Scientist: The target is small ribosomal subunit protein bS16 from a Hydrogenedentes bacterium.

Target sequence: MATVIRLKRGGRTHDPYYRIVVMDSRERRQGKELDIIGYYQPKARPEPVTEINVEKLRYWLSIGAIPSDTVRSLMRKKGINKSQLLASQSQAS

Starting minibinder: MRITTFVDVFTDEDGRRFLNIMLFVQYDPDDPEDRRDGADNVGMAQYRVDVATGVMRDVARPGLSPRARRIARRAARRAAARALARIAAQ

Folding the sequences together gives this model.
Amino acid sequence: MATVIRLKRGGRTHDPYYRIVVMDSRERRQGKELDIIGYYQPKARPEPVTEINVEKLRYWLSIGAIPSDTVRSLMRKKGINKSQLLASQSQAS
Amino acid sequence: MRITTFVDVFTDEDGRRFLNIMLFVQYDPDDPEDRRDGADNVGMAQYRVDVATGVMRDVARPGLSPRARRIARRAARRAAARALARIAAQ
């Protein structure tokens, strides 16, 4: 069994949004995501929006969730490095 | 149903501050009310709140039934109240 972090698309054809979700890799049903940890709104004005709940991301990564290539790309755009994020986990208070 | 909320603050060109409230709705297949809302009942609601006035505006709500919209709006009002209180304490 593997827990993955991936994007799921919603919205209209020319105005999409994406949820950043944590799910069991074997689950195919909509609405069965374990968590929603962020979103990506590429058509947002005045510029695209990427929001990631860093605490949720840290938690899921710490227990082995595997981010997709697209999620890793968004993490890079937000300046989030997995190794550094997990190292800072011991500093949470 | 489950609602996940994100709140952010932005400033427009005129220097006015707004809350951007984004809510995602997940239906519960074991809840008869959620099943009646439809099989694809995963949706979004977006609200904007003028920080100075507290007035909330509906921006988007694709994929929400009327029931889910009412619940999401109530959650948005609570999130707005919390966020406005935090700003006032700064």

Colleague: All the structures and binding effects here are computed, and none is measured.

Scientist: Is predicted binding tighter or looser after Q26->M and M44->P in the binder?

Colleague: Looser, so the starting design remains our reference. In it, binder Q26 hydrogen-bonds to target E33 and the backbone of G31 and E33, while binder M44 rests against target Y17. The candidate cannot be placed reliably. Methionine lacks glutamine's amide and proline tends to disrupt strands, so either change could be responsible.

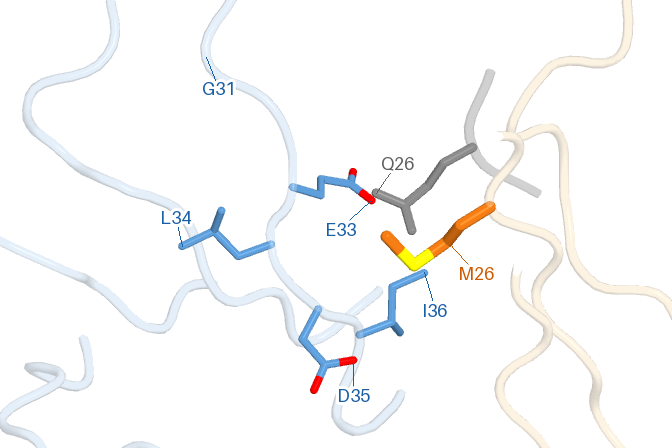
Q26->M near target G31, E33 and I36, with the old side chain gray, the new one orange and target residues blue. Dashes in these pictures mark polar contacts in a single prediction; some don't hold up in repeat predictions, and the text doesn't count them.

Scientist: What's the predicted binding verdict on R2->H with F24->I?

Colleague: Unfavorable: much weaker binding. Binder R2 only grazes the target, but F24, on the second strand, lies against target Y17, R19, I36 and Y39. Isoleucine may be too small to cover that patch, though the candidate has no dependable bound structure to show it.

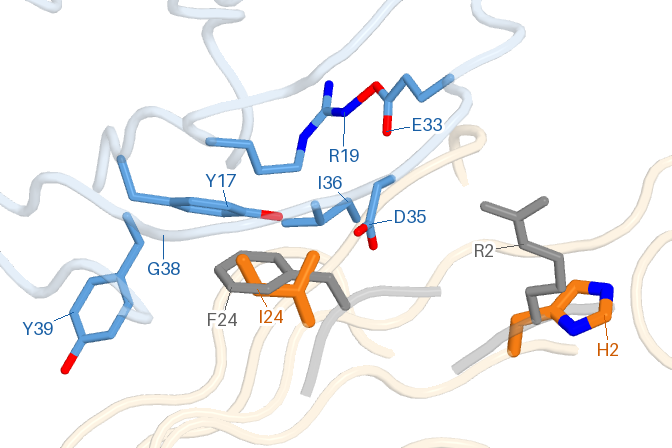
F24->I and R2->H, with target Y17, R19, E33, I36 and Y39.

Scientist: Does the D8->S candidate gain or lose predicted affinity against the reference?

Colleague: It gains, and becomes the reference. Binder D8, on the first strand, puts a negative charge close to target E51, another acid. Serine sits against E51 and hydrogen-bonds to it. The likely benefit is twofold: repulsion disappears, and a small neutral donor takes its place.

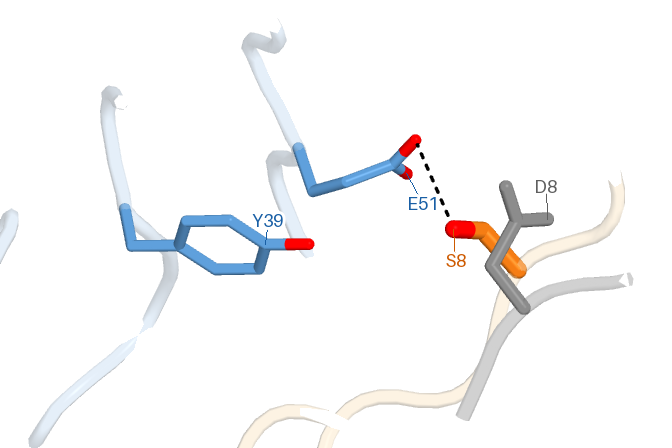
D8->S beside target Y39 and E51.

Scientist: Tighter or looser in the predictions after F10->H and E33->D?

Colleague: Tighter, and both carry forward. Binder F10 leans on target P46, whereas the smaller, more polar histidine leans on V49. The binder's position 33, in a loop, has no lasting target contact with either acid. The shift at position 10 is the visible difference, but the two effects cannot be separated.

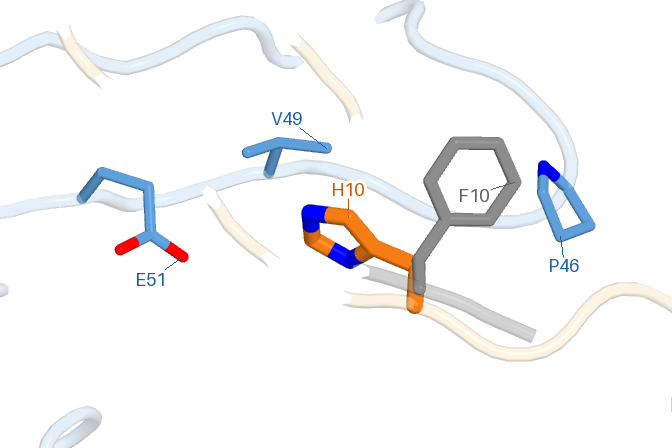
F10->H among target P46, V49 and E51.

Scientist: And the computed verdict on F18->Y with F24->M?

Colleague: Unfavorable: weaker binding. Binder F18 packs against target P46, while tyrosine only brushes R45 and P46. Methionine at 24 keeps phenylalanine's partners, but a flexible chain may fill the space less well than a flat ring. Either change could cost some packing.

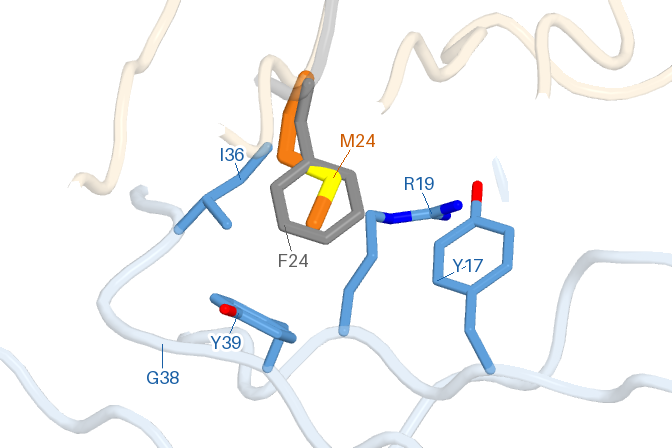
F24->M against target Y17, R19, I36 and Y39.

Scientist: Is affinity expected to rise or fall with T4->I and M44->L?

Colleague: Neither; it is about the same, so the reference stands. Isoleucine at 4 nestles against target I36, which threonine hardly reaches, and leucine at 44 keeps methionine's contact with target Y17. Elsewhere, binder N20 gains a hydrogen bond to target Q41, and binder Q26 trades its packing on I36 for a bond to the target's E33 backbone. The rearrangements bring no net advantage.

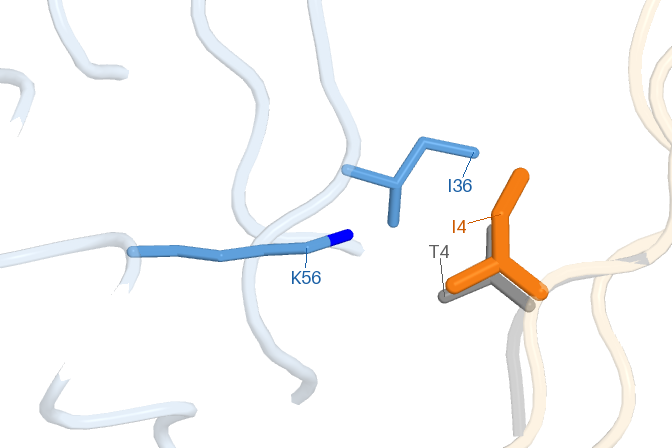
T4->I near target I36 and K56.

Scientist: Do M22->K and Q26->K make modelled binding tighter or looser?

Colleague: Far looser. Binder M22 lies against target Y39 and Q41; lysine still touches Y39 and hydrogen-bonds to Q41. At 26, lysine bonds to the target's E33 backbone but gives up glutamine's packing on I36. New hydrogen bonds may not repay the cost of drawing charged groups out of water.

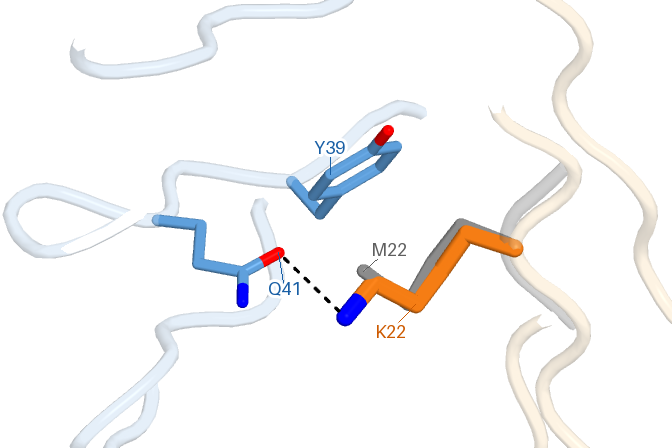
M22->K beside target Y39 and Q41.

Scientist: What verdict do the predictions give V42->Q?

Colleague: Indifferent: no real change, and valine stays. Both side chains on this third-strand position pack against target R19, and glutamine adds a hydrogen bond to the target's R9 backbone. Binder Q26 and G43 also gain bonds, to target E33 and R19 respectively. Perhaps these merely replace bonds to water.

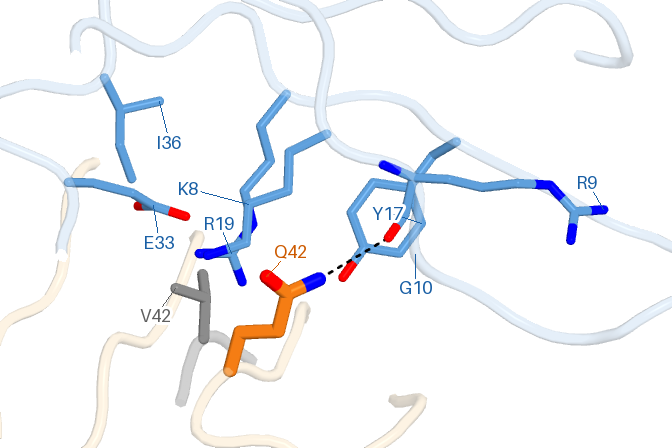
V42->Q near target R9, Y17 and R19.

Scientist: Does F24->Y with R48->I gain or lose computed affinity?

Colleague: It loses a great deal. The changes add a hydroxyl to the binder ring that sits among target Y17, R19, I36 and Y39, and remove the binder arginine that hydrogen-bonds to the target's R45 backbone. Either could hurt, and the predicted complex is too uncertain to reveal the new contacts.

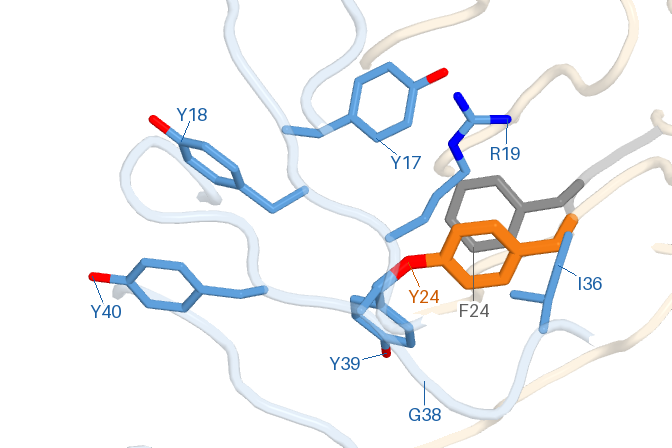
F24->Y with target Y17, R19, I36 and Y39.

Scientist: Is binding predicted to be tighter or looser after R48->F alone?

Colleague: Looser. Phenylalanine cannot make arginine's hydrogen bond to the target's R45 backbone and finds no stable contact of its own. Binder Q46 also loses its bond to target Q41, and new contacts from binder R2, Q26 and P29 do not compensate. This target loop seems to suit a long hydrogen-bond donor.

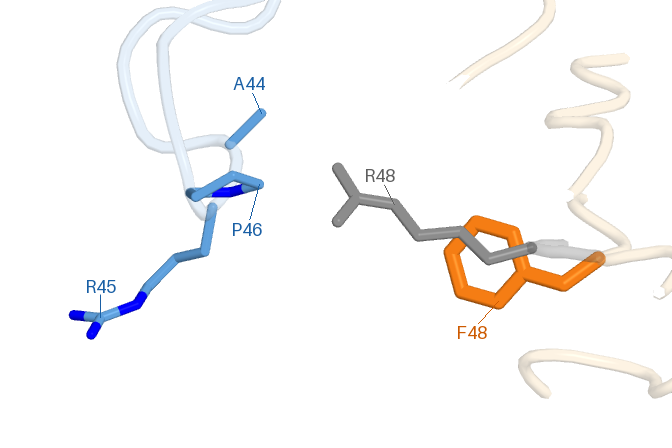
R48->F beside target A44, R45 and P46.

Scientist: What's the expected binding verdict on E13->L with Q46->I?

Colleague: Unfavorable: much weaker binding. Binder E13, in a loop, skims target P46, and leucine there holds no contact. Binder Q46 hydrogen-bonds to target Q41, which isoleucine scarcely reaches, and the binder shifts on the target. Losing that amide pairing is a plausible cause, though E13->L may contribute.

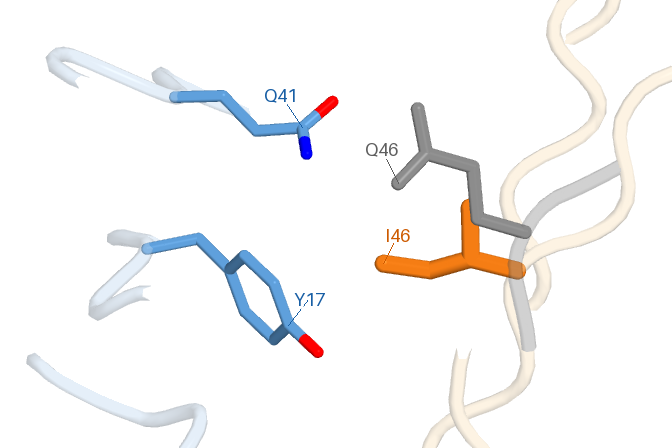
Q46->I near target Y17 and Q41.

Scientist: Does the candidate with D40->S and P62->D gain or lose predicted affinity?

Colleague: It gains, making it the new reference. Serine at 40 gives up a salt bridge from a binder loop to target R19. On the fourth strand, however, binder P62 hardly meets target Y17, while aspartate packs against it and hydrogen-bonds to both Y17 and the target's G11 backbone. Binder Q26 also gains a bond to the target's E33 backbone. The new bonds may outweigh the lost bridge, but neither change appears alone.

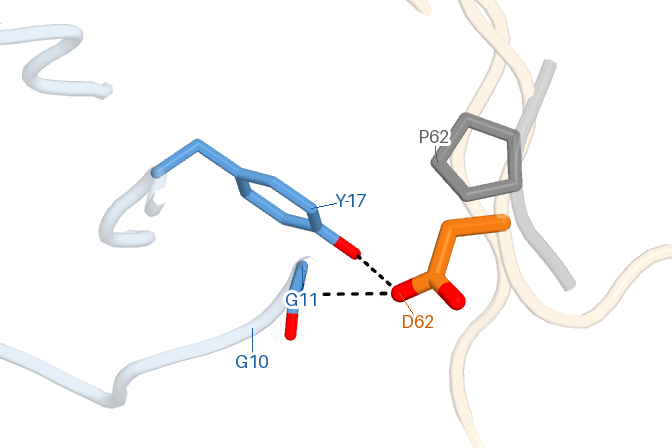
P62->D beside target G10, G11 and Y17.

Scientist: Tighter or looser after M22->N, according to the predictions?

Colleague: Much looser. Asparagine still touches target Y39, as methionine does, but binder H10 loses its contact with target V49 and binder N20 its hydrogen bond to Y39. A short polar side chain probably covers the tyrosine ring poorly and unsettles the neighboring contacts.

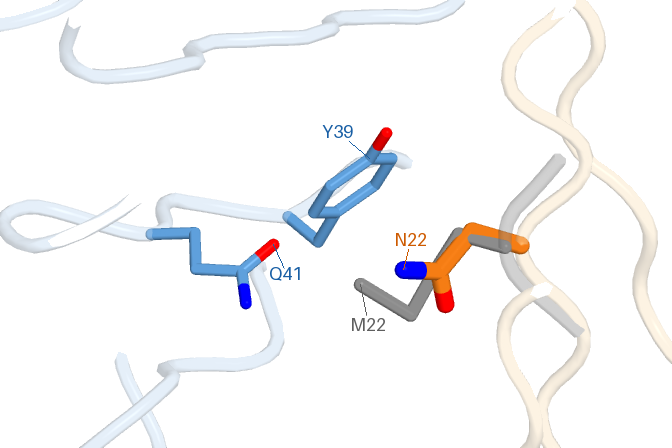
M22->N beside target Y39 and Q41.

Scientist: And the modelled verdict on M22->I with F24->W?

Colleague: Unfavorable: much weaker binding. Isoleucine still meets target Y39, and tryptophan meets the same target residues as phenylalanine, so the contacts do not explain the drop. A branched side chain at 22 or a larger ring at 24 may simply be the wrong shape.

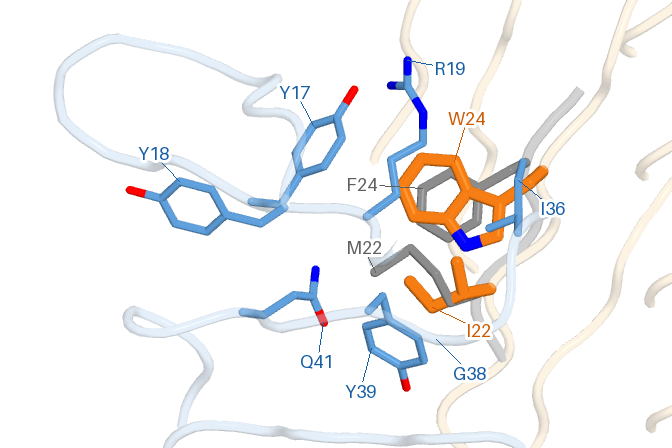
F24->W and M22->I, with target Y17, R19, I36, Y39 and Q41.

Scientist: Would F6->I be expected to gain or lose affinity?

Colleague: It loses affinity. Binder F6 stretches along target I36, I37, G38 and Y39, whereas isoleucine reaches only G38 and Y39. Both are hydrophobic, so the ring's greater reach and flat face are probably what count.

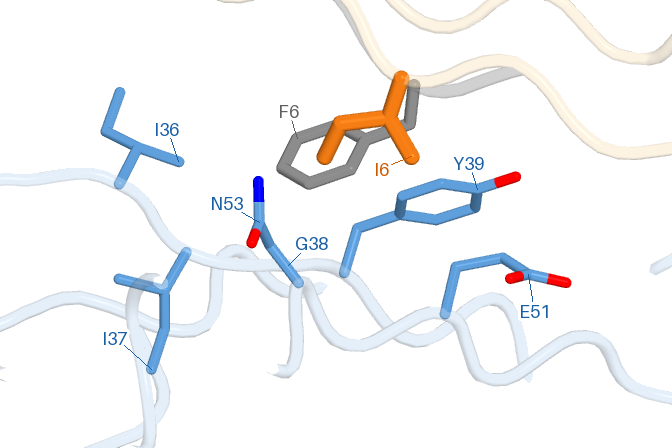
F6->I along target I36, I37, G38 and Y39.

Scientist: Is computed binding tighter or looser after V51->I?

Colleague: Neither, really, and the reference keeps valine. This binder loop position makes no sustained contact with the target in either form, so the extra carbon has little to act on.

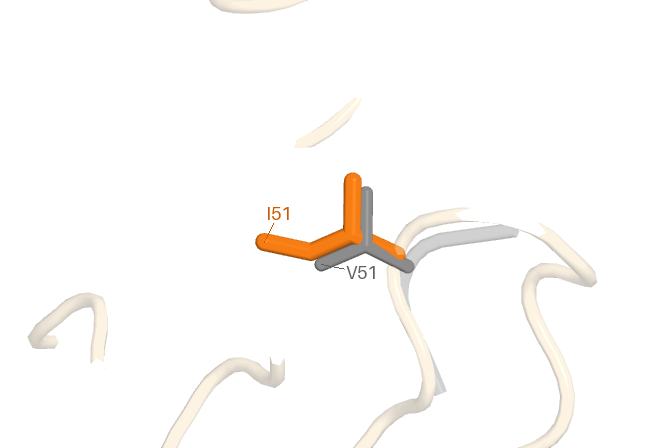
V51->I, with no target residue close enough to be drawn.

Scientist: What's the predicted verdict on Q26->L?

Colleague: Unfavorable: weaker binding. Leucine preserves glutamine's packing against target I36 but cannot make its hydrogen bond to the target's E33 backbone. The amide seems to matter, which also fits the earlier candidates with methionine or lysine here, although those carry other changes.

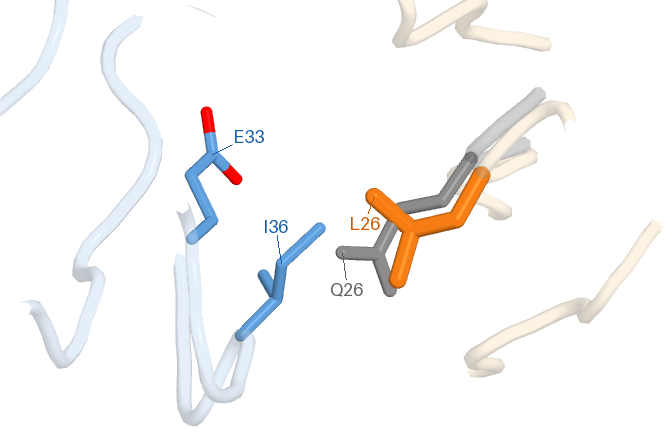
Q26->L near target E33 and I36.

Scientist: Which design comes out best overall?

Colleague: The one carrying D8->S, F10->H, E33->D, D40->S and P62->D. It is predicted to bind far better than the starting design, with a confidently modelled interface.

Its sequence is: MRITTFVSVHTDEDGRRFLNIMLFVQYDPDDPDDRRDGASNVGMAQYRVDVATGVMRDVARDGLSPRARRIARRAARRAAARALARIAAQ

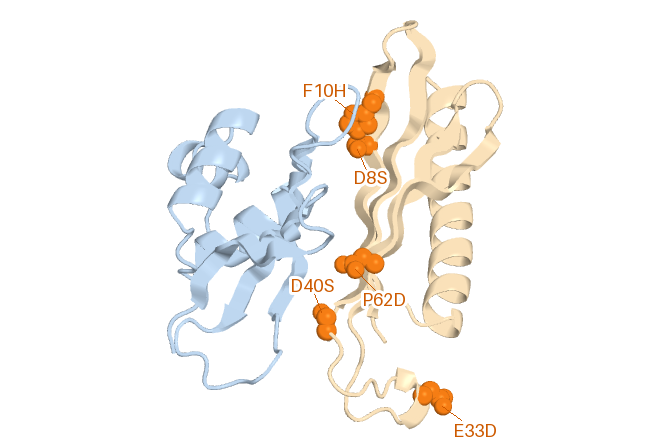
The final complex, with the target pale blue, the binder pale orange and side chains that differ from the start as orange spheres.

Scientist: So what does this target want from a binder?

Colleague: The predictions favor a hydrophobic center: binder F6 along target I36 to Y39, M22 on Y39, and F24 among Y17, R19, I36 and Y39. Every replacement of F24 accompanies weaker predicted binding, though always alongside another change. Binder H10, F18, V42 and M44 extend the packing to target V49, P46, R19 and Y17, respectively, with some tolerance at 42 and 44.

Around that center, they favor well-placed hydrogen bonds: small, neutral S8 to target E51, the amides of N20, Q26 and Q46 to target Y39, the E33 backbone and Q41, the long R48 to the R45 backbone, and D62 to Y17 and the G11 backbone. They argue against an acid facing target E51, a smaller side chain at 6, a short polar one at 22, and hydrophobic replacements at 26 or 48. Extra contacts alone do not guarantee stronger predicted binding.